# Reshaping a minibinder against a bacterial 5'-deoxynucleotidase

The target was a bacterial 5'-deoxynucleotidase, or possibly one domain of it: MTNLYKKITHFVFELSNLKKFKHCGTKFAGIKDPDSLAEHALRASQIAYILAKLEEADIGKCILMTLTHDNGEIRVGDQHKISRRYFDIKPFEHKAFADQTRNLPRKIGRPLVELHQEFEDQKTLESHIARDADILETAFQAKEYYDNGYKTAKLWIESVKKQLKTTSAKKILKEMEKTHFTEWLTS

The starting binder was a helical protein of 91 residues: GLMRELNRAYARVVGLIAEDQGDNAAYRFIRELRQTVDEGAGLPPEEIVERVRPLAERVARRFKDPAAAQRYRRAAEVFLQIFLRVLRADS

A model of the two together, with the target as the first chain:
């Protein structure tokens, strides 16, 4: 009778692993304590809100796609090293996300799986915003490292610049490049 | 090309594991495979493949159905051979 809430509880406990898995930080030379998937998702989804407002897109879709896009990595692993060149993990990451949400009530789980598929397909404005938010967050992280002296982080910023699709994200990146990450402290 | 063949072979291996041992076993294989390859960065292609082989064999021993185990062993060997070809071409 209460299996619904036990299944929700299992889902919520599984999300704790987002706090334990490291986001992409090891690709920056000299970084020993990279941010977690949870820390990345927090800032990225706030960027997604801003981009959605500026682009007049569906805010809820943009936030949810960005917030949940890495949840499947709990099961398949987060890899940004040489193995990524050889093994396409996207179908298995999506399946893992579907498996994580399978036991949630259909009205809760099905929309999340559909949004995850929309994010993977990259065919809508909302999915472009969500991906831009995702990679723009990593560019901000790289800028912080760069301003702290990690010169190779510039390569990551340039890579993100080439991938951004929305006008708003491109404008924000240009301003980020001209702004020392500590300037807000004296504004 | 070779990359499409690799990913087809990879997906077949993952699918066979999922069918016999369940999705969690398939996810574990994916994680361990990727970790093994990443830890072998810079090693010769042959050495990378030889590090993956014990993983594939451990998975084979956990199969519940002997006929499925034999299909898996064949698919795993095809996968390893294609992966070796890809690594050699990339080096």
């Amino acid at each position: 009778m209460t299996n619904l809430y036990k299944k929700i509880t299992h889902f919520v406990f599984e999300l704790s692993n987002l706090k334990k898995f490291k986001h992409c930080g090891t690709k920056f030379a000299g970084i020993k304590d990279p941010d977690s998937l949870a820390e990345h998702a927090l800032r990225a989804s706030q960027i997604a809100y801003i981009l959605a407002k500026l682009e007049e897109a569906d805010i809820g879709k943009c936030i949810l796609m960005t917030l949940t896009h890495d949840n499947g990595e709990i099961r398949v692993g987060d890899q940004h090293k040489i193995s990524r060149r050889y093994f396409d993990i996207k179908p298995f990451e999506h399946k893992a996300f579907a498996d994580q949400t399978r036991n949630l009530p259909r009205k809760i789980g099905r929309p999340l799986v559909e949004l995850h598929q929309e994010f993977e397909d990259q065919k809508t404005l909302e999915s472009h915003i969500a991906r831009d938010a995702d990679i723009l967050e990593t560019a901000f992280q790289a800028k912080e490292y760069y301003d702290n002296g990690y010169k190779t982080a510039k390569l990551w910023i340039e890579s993100v610049k080439k991938q951004l699709k929305t006008t708003s994200a491109k404008k924000i990146l240009k301003e980020m490049e001209k702004t020392h990450f500590t300037e807000w402290l004296t504004s | 090309g070779l990359m499409r063949e690799l990913n087809r072979a990879y997906a077949r291996v993952v699918g066979l594991i999922a069918e016999d041992q369940g999705d969690n076993a398939a996810y574990r294989f994916i994680r361990e495979l990727r970790q093994t390859v990443d830890e072998g960065a810079g090693l010769p292609p042959e050495e990378i493949v030889e590090r993956v082989r014990p993983l594939a064999e451990r998975v084979a021993r956990r199969f519940k159905d002997p006929a499925a185990a034999q299909r898996y062993r064949r698919a795993a060997e095809v996968f390893l051979q294609i992966f070796l070809r890809v690594l050699r071409a990339d080096s």

The site ran from Ile74 to Asp99 of the target. It offered exposed backbone around Val76, a largely hydrophobic patch formed by Ile82, Tyr86, Phe87, Ile89 and Phe92, and the charged pair Lys95 and Asp99. The binder's helix 2 lay along the site, while helices 1 and 4 met at the target's Tyr86 and Phe87. All structures and binding effects described here were computed, not measured.

## Helix 2 and the aromatic patch

With arginine 34 to isoleucine, in helix 2, the binder was expected to bind more tightly. Arginine had hydrogen-bonded to the target's backbone at Val76, Gly77 and Gln79, but it also lay near the like charge of the target's Arg84. Isoleucine gave up those bonds and packed against the target's Gly77, Gln79, Ser83 and Ile89. Shedding a repulsive, partly buried charge probably outweighed the loss. This mutant became the running best.

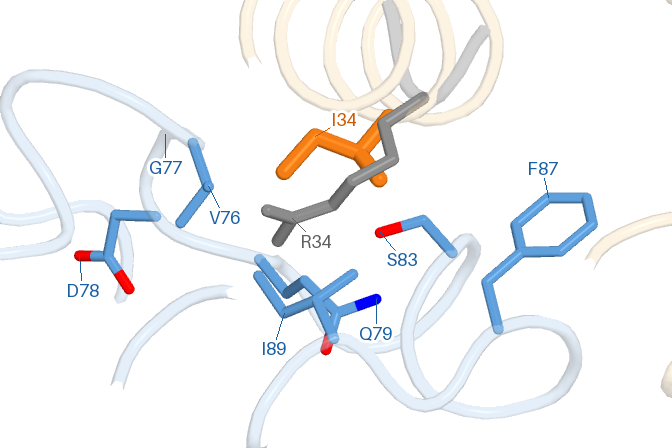
Arginine 34 to isoleucine near the target's Gly77, Gln79, Ser83 and Ile89, with the old side chain gray, the new one orange and target residues blue. These views use one predicted model apiece and draw its polar contacts as dashes; the discussion ignores those that don't recur across predictions.

For leucine 6 to phenylalanine in helix 1, paired with phenylalanine 83 to glutamine in helix 4, predicted binding suffered badly. Both original side chains had rested on the target's Tyr86 and Phe87, and the mutant could not be placed reliably on the target. Extra bulk or a polar amide may have spoiled this hydrophobic cluster, but the two effects could not be separated.

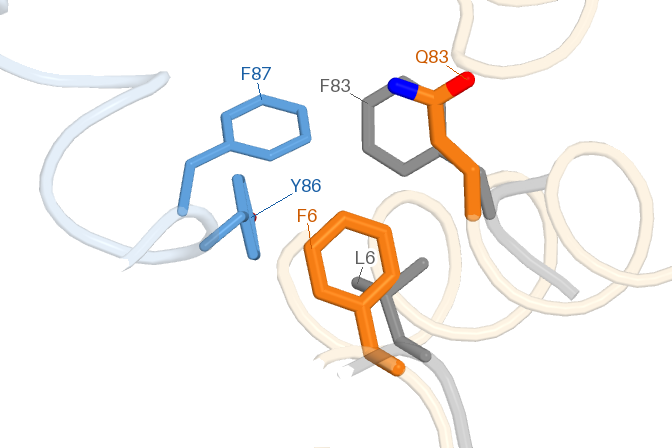
Leucine 6 to phenylalanine and phenylalanine 83 to glutamine, with the target's Tyr86 and Phe87.

The mutant combining isoleucine 30 to leucine in helix 2 with valine 86 to serine in helix 4 was predicted to bind less avidly than the running best. The binder's Ile30 had touched the target's Ile89 and Phe92, whereas leucine reached only Phe92. Serine still met the target's Tyr86, though with less nonpolar surface than valine. Either substitution could have loosened the packing.

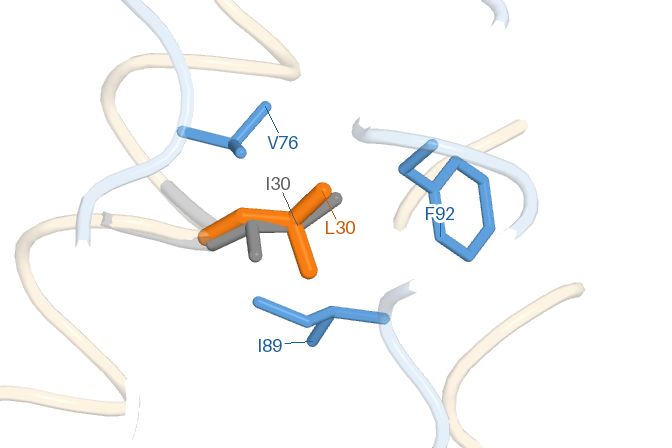
Isoleucine 30 to leucine, with the target's Val76, Ile89 and Phe92.

With arginine 28 to tyrosine and arginine 31 to valine, both in helix 2, the binder was expected to bind far less tightly. Its Arg28 had only grazed the target's Arg75, while its Arg31 lay against the target's Val76 and Gly77. No trustworthy complex emerged. Position 31 had more contact to lose, making it the likelier culprit, though this pair could not establish that.

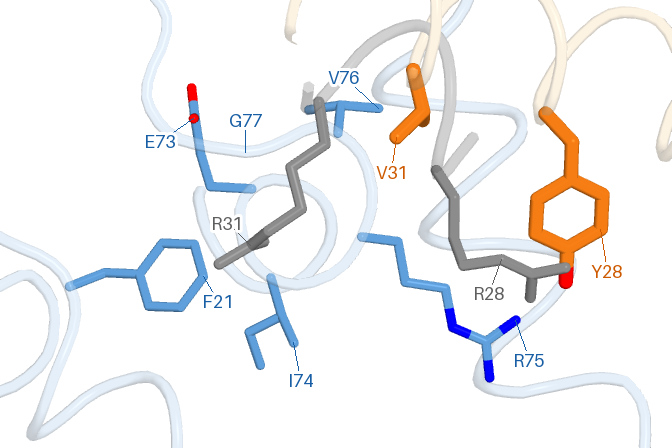
Arginine 31 to valine and arginine 28 to tyrosine, near the target's Ile74, Arg75, Val76 and Gly77.

On changing phenylalanine 79 to serine, in helix 4, predicted binding improved. The ring had touched the target's Phe87, and serine made no lasting contact with the target. Elsewhere, the binder's Asn7 regained hydrogen bonds to the target's backbone at Tyr86 and Asp88, and its Ile30 returned to the target's Val76. The smaller residue may have let the helices settle, but the local contacts did not explain the gain. Ser79 joined Ile34 in the running best.

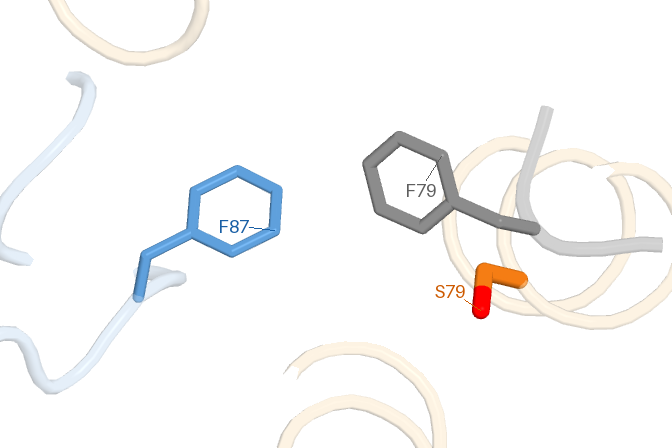
Phenylalanine 79 to serine, with the target's Phe87.

## Around Ile82 and the target's exposed backbone

The alanine 41 to lysine mutant, altered in the loop after helix 2, was predicted to bind less avidly than the running best. Both side chains rested on the target's Ile82, and the binder's Ile34 lost touch with the target's Asp78. A long, charged side chain was plausibly a poor partner for isoleucine, although the contacts changed little.

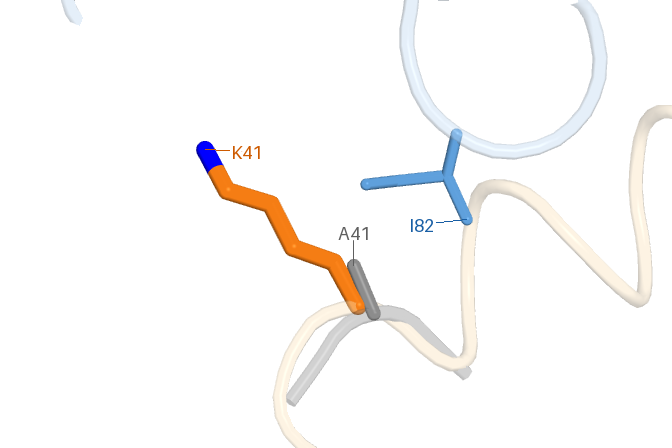
Alanine 41 to lysine, with the target's Ile82.

With arginine 31 to asparagine, in helix 2, the binder was expected to bind less tightly. In the running best, Arg31 hydrogen-bonded to the target's backbone at Ile74 and Arg75, made a main-chain bond to Val76, and packed against Val76 and Gly77. Asparagine kept only the packing on Val76, which the binder's Ile30 no longer touched. Arginine's reach and multiple hydrogen-bond donors apparently suited this stretch of backbone.

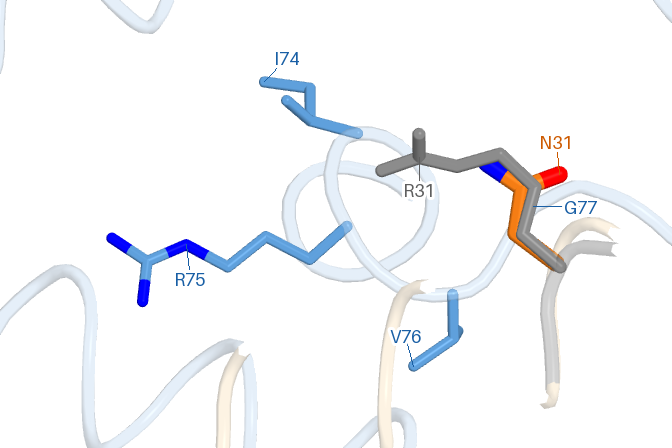
Arginine 31 to asparagine, with the target's Ile74, Arg75, Val76 and Gly77.

For leucine 6 to tyrosine in helix 1, together with tyrosine 27 to glutamate in helix 2, predicted binding fell sharply. The binder's Leu6 had packed against the target's Tyr86 and Phe87. Its Tyr27 had spanned the target's Arg75, Val76 and Ala96, with hydrogen bonds to Lys95, Asp99 and the Ala96 backbone. The mutant's placement was too uncertain to interpret. Glutamate might have been repelled by the target's Asp99, or a ring at position 6 might have crowded its neighbors.

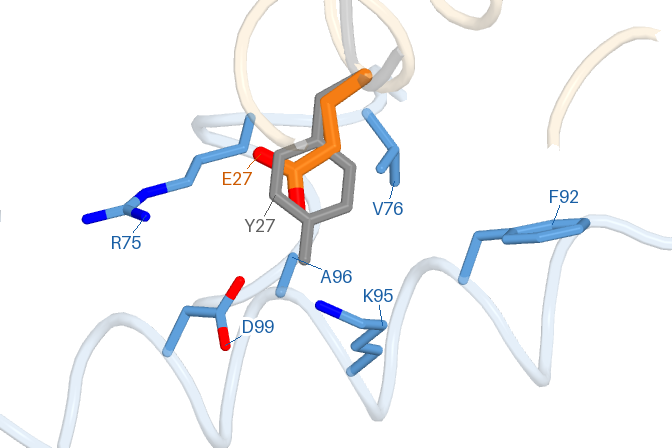
Tyrosine 27 to glutamate, with the mutant laid onto the earlier design's pose near the target's Arg75, Val76, Lys95, Ala96 and Asp99.

The mutant carrying isoleucine 34 to glutamine in helix 2 and alanine 41 to leucine in the following loop was predicted to bind far less avidly than the running best. Glutamine hydrogen-bonded to the target's Gln79 and Val76 backbone but lost isoleucine's packing on Gly77, Asp78 and Gln79. Leucine, like alanine, touched the target's Ile82. As with the original arginine, hydrogen bonds at position 34 may have been poor compensation for burying a polar group, though leucine could have shared the blame.

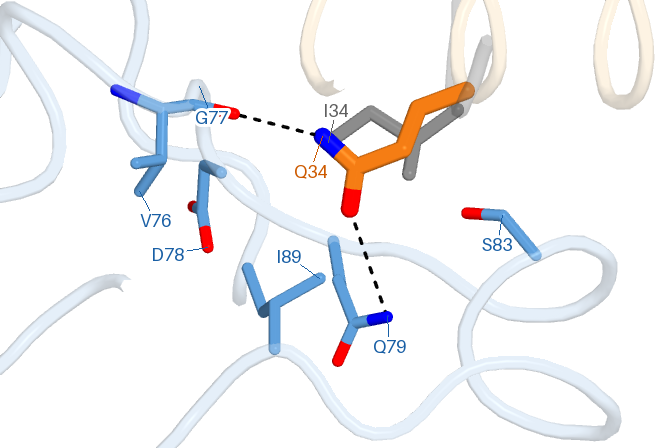
Isoleucine 34 to glutamine, with the target's Val76, Gly77, Asp78, Gln79, Ser83 and Ile89.

## The hydrophobic center and its rim

With tyrosine 10 to phenylalanine in helix 1 and isoleucine 34 to methionine in helix 2, the binder was expected to bind more tightly. Phenylalanine kept tyrosine's contacts with the target's Phe87 and Phe92 and added Ile89. Methionine left the target's Gly77 and Asp78, stayed against Gln79, Ser83 and Ile89, and reached Phe87. Dropping a hydroxyl and adding a flexible nonpolar chain may both have improved the fit, but neither was tested alone. Both entered the running best.

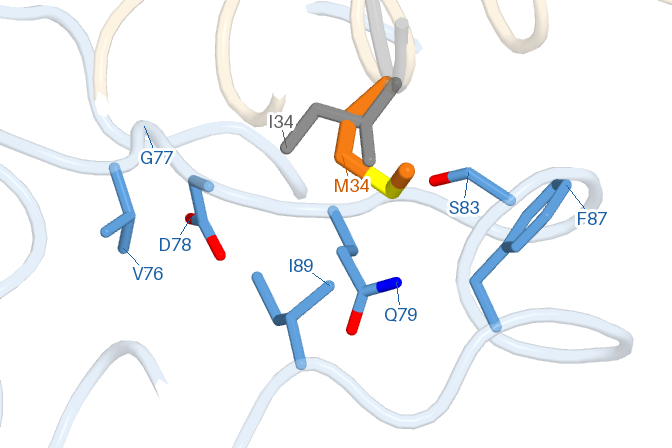
Isoleucine 34 to methionine, with the target's Gly77, Gln79, Ser83, Phe87 and Ile89.

On changing arginine 28 to phenylalanine, in helix 2, predicted binding was essentially unaffected. Both side chains only brushed the target's Arg75, and small gains and losses elsewhere seemed to cancel. This tolerance for a ring strengthened the suspicion that valine 31 had harmed the earlier double mutant. Arg28 stayed in the binder.

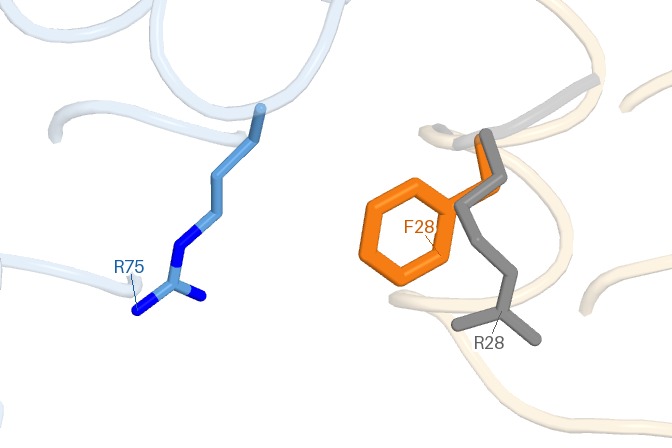
Arginine 28 to phenylalanine, with the target's Arg75.

The alanine 41 to valine mutant was predicted to bind about as well as the running best. This loop position still touched the target's Ile82 and gained no new partner. A compact nonpolar residue seemed sufficient here, and alanine was retained.

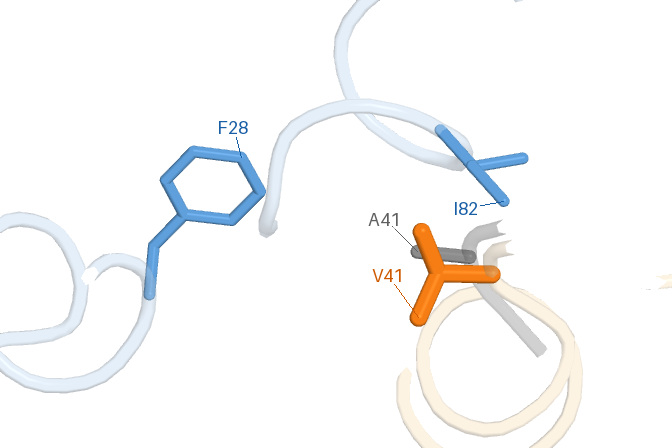
Alanine 41 to valine, with the target's Phe28 and Ile82.

With valine 14 to isoleucine, in helix 1, the binder was expected to bind about as tightly as before. Either side chain packed against the target's Phe92, although the binder's Asp38 lost a hydrogen bond to the target's Ile82 backbone. The extra carbon apparently found nothing useful to fill, and valine stayed.

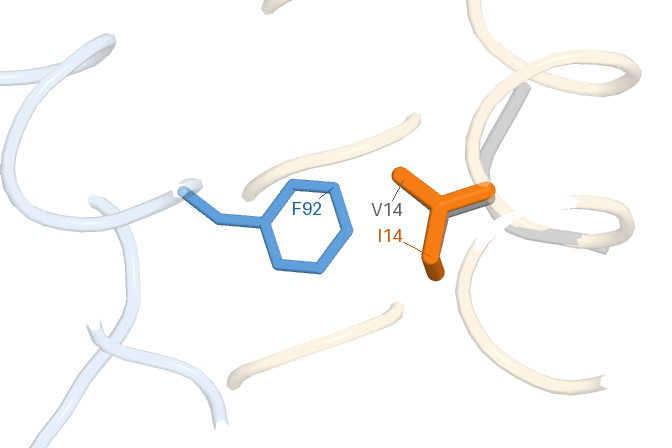
Valine 14 to isoleucine, with the target's Phe92.

## Around Tyr86 and the polar flanks

For asparagine 7 to phenylalanine in helix 1, combined with leucine 87 to phenylalanine in helix 4, predicted binding deteriorated greatly. The binder's Asn7 had hydrogen-bonded to the target's backbone at Tyr86 and Asp88, and its Leu87 had leaned on that tyrosine. No dependable binding arrangement was found. A phenyl ring cannot replace an amide's hydrogen bonds, and either new ring might have crowded the site.

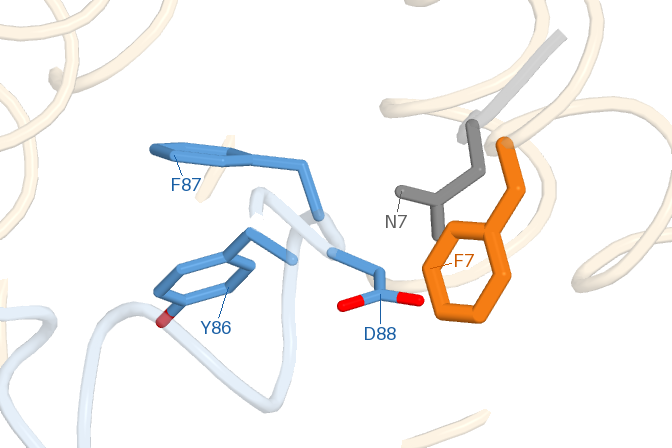
Asparagine 7 to phenylalanine, with the target's Tyr86, Phe87 and Asp88.

The asparagine 7 to glutamine mutant was predicted to bind much as the running best did. The longer amide in helix 1 lost the bond to the target's Tyr86 backbone, but kept the one to Asp88 and also packed against that residue. The trade seemed even, and asparagine was kept.

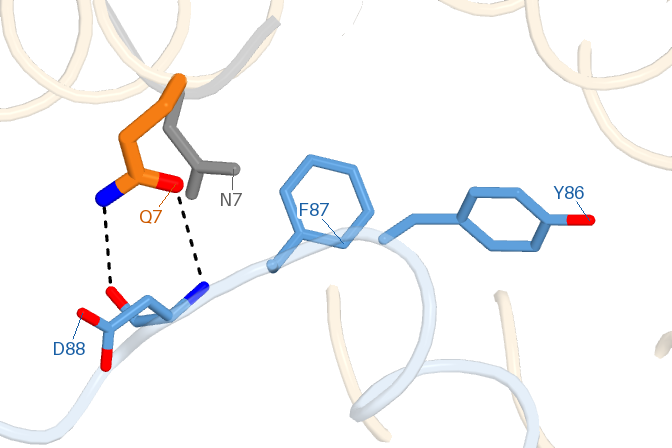
Asparagine 7 to glutamine, with the target's Tyr86, Phe87 and Asp88.

With methionine 3 to glutamate and phenylalanine 10 to leucine, both in helix 1, the binder was expected to bind far less tightly. Methionine had covered the target's Tyr86, whereas glutamate scarcely reached it or Arg85. Leucine retained the target's Phe87 and Phe92 but lost Ile89. The binder's Leu6 and Asn7 also let go of the target's Tyr86, suggesting that the pair had loosened helix 1 from the patch.

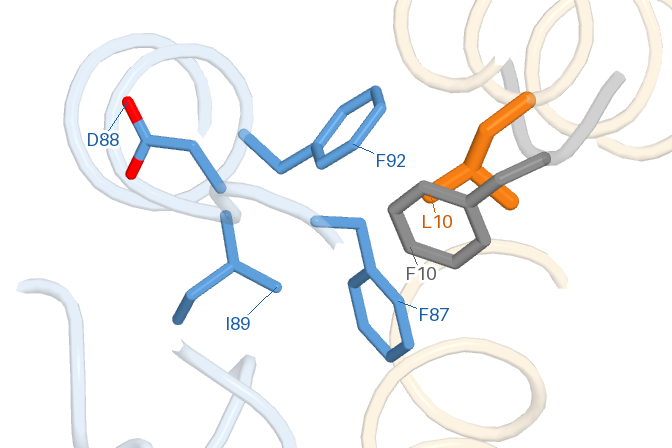
Phenylalanine 10 to leucine, with the target's Phe87, Asp88, Ile89 and Phe92.

For arginine 31 to glutamate in helix 2, alongside phenylalanine 83 to methionine in helix 4, predicted binding suffered severely. Glutamate still lay against the target's Val76 and Gly77, but arginine's hydrogen bonds were gone, as might be expected when a carboxylate faces backbone carbonyls. Methionine kept the target's Phe87 and lost Tyr86. Both losses could have contributed.

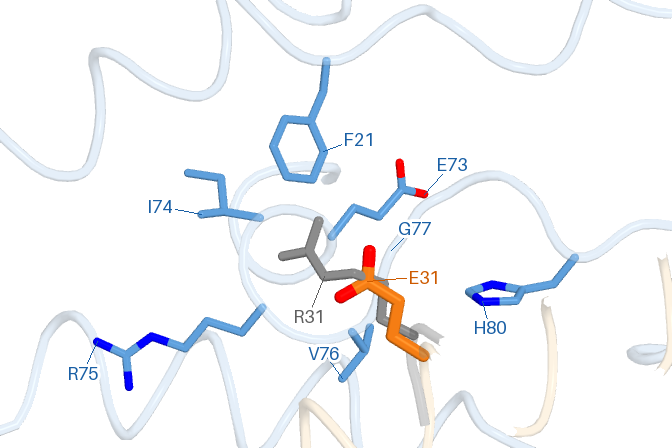
Arginine 31 to glutamate, with the target's Glu73, Ile74, Arg75, Val76 and Gly77.

The mutant with aspartate 23 to lysine and leucine 33 to isoleucine, both in helix 2, was predicted to bind less avidly than the running best. Aspartate had formed a salt bridge with the target's Lys95 while lying near Asp99. Lysine paired with Asp99 instead, but faced the target's positive Lys95 and Arg102. Isoleucine lost leucine's contact with the target's Phe87. Repulsion, poorer packing or both may have been responsible.

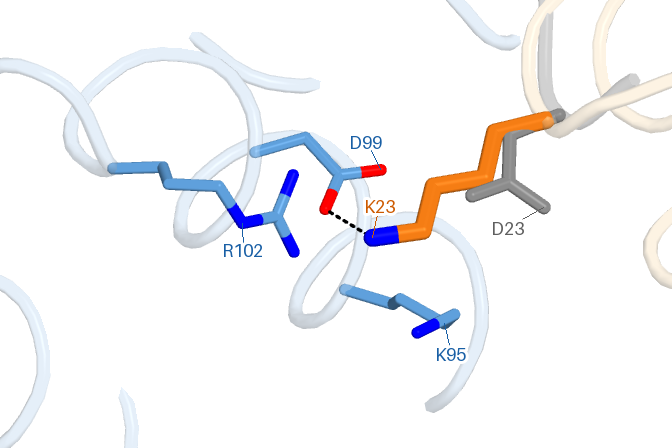
Aspartate 23 to lysine, with the target's Lys95, Asp99 and Arg102.

## The whole interface

The best design overall carried tyrosine 10 to phenylalanine, arginine 34 to methionine (by way of isoleucine) and phenylalanine 79 to serine. It was predicted to bind far better than the starting binder, with a confidently modeled interface: GLMRELNRAFARVVGLIAEDQGDNAAYRFIRELMQTVDEGAGLPPEEIVERVRPLAERVARRFKDPAAAQRYRRAAEVSLQIFLRVLRADS

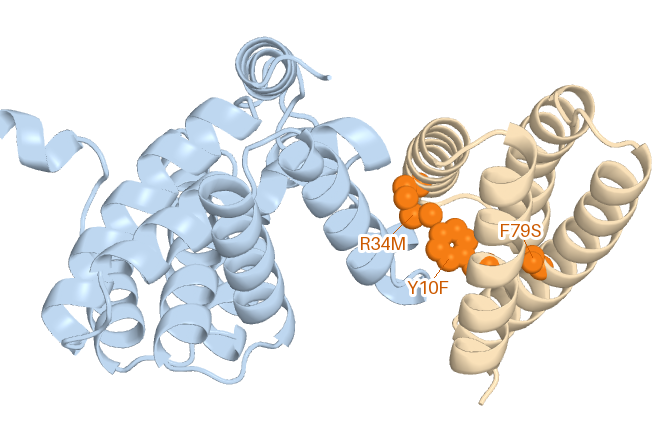
The final complex, with the target pale blue, the binder pale orange and side chains that differ from the start as orange spheres.

The predictions favored close-fitting nonpolar side chains over the target's Tyr86, Phe87, Ile89 and Phe92. The binder's Phe10, Ile30 and Met34 filled the center, supported by Met3, Leu6, Leu33, Phe83, Val86 and Leu87. Position 34 did best with a hydrophobic residue, while position 79 did better with serine than with a ring. Valine or isoleucine served at 14, alanine or valine at 41, and arginine or phenylalanine at 28.

Around that center, the predictions favored polar groups that could reach the target's backbone: arginine at binder position 31 and an amide at 7. The binder's Tyr27 and Asp23 engaged the target's Lys95 and Asp99 region, and were replaced only in pairs that fared worse. Its Asp38 bonded to the target around Ser83, and its Asp90 to Arg85 and Tyr86, but neither was varied.

The clearest predicted liabilities in the binder were arginine at 34, asparagine at 31 and lysine at 41. Paired substitutions also argued, less decisively, against adding rings at 6, 7 or 87, placing glutamate at 27 or 31, shrinking Phe10, and putting polar side chains where nonpolar ones covered the target's Tyr86.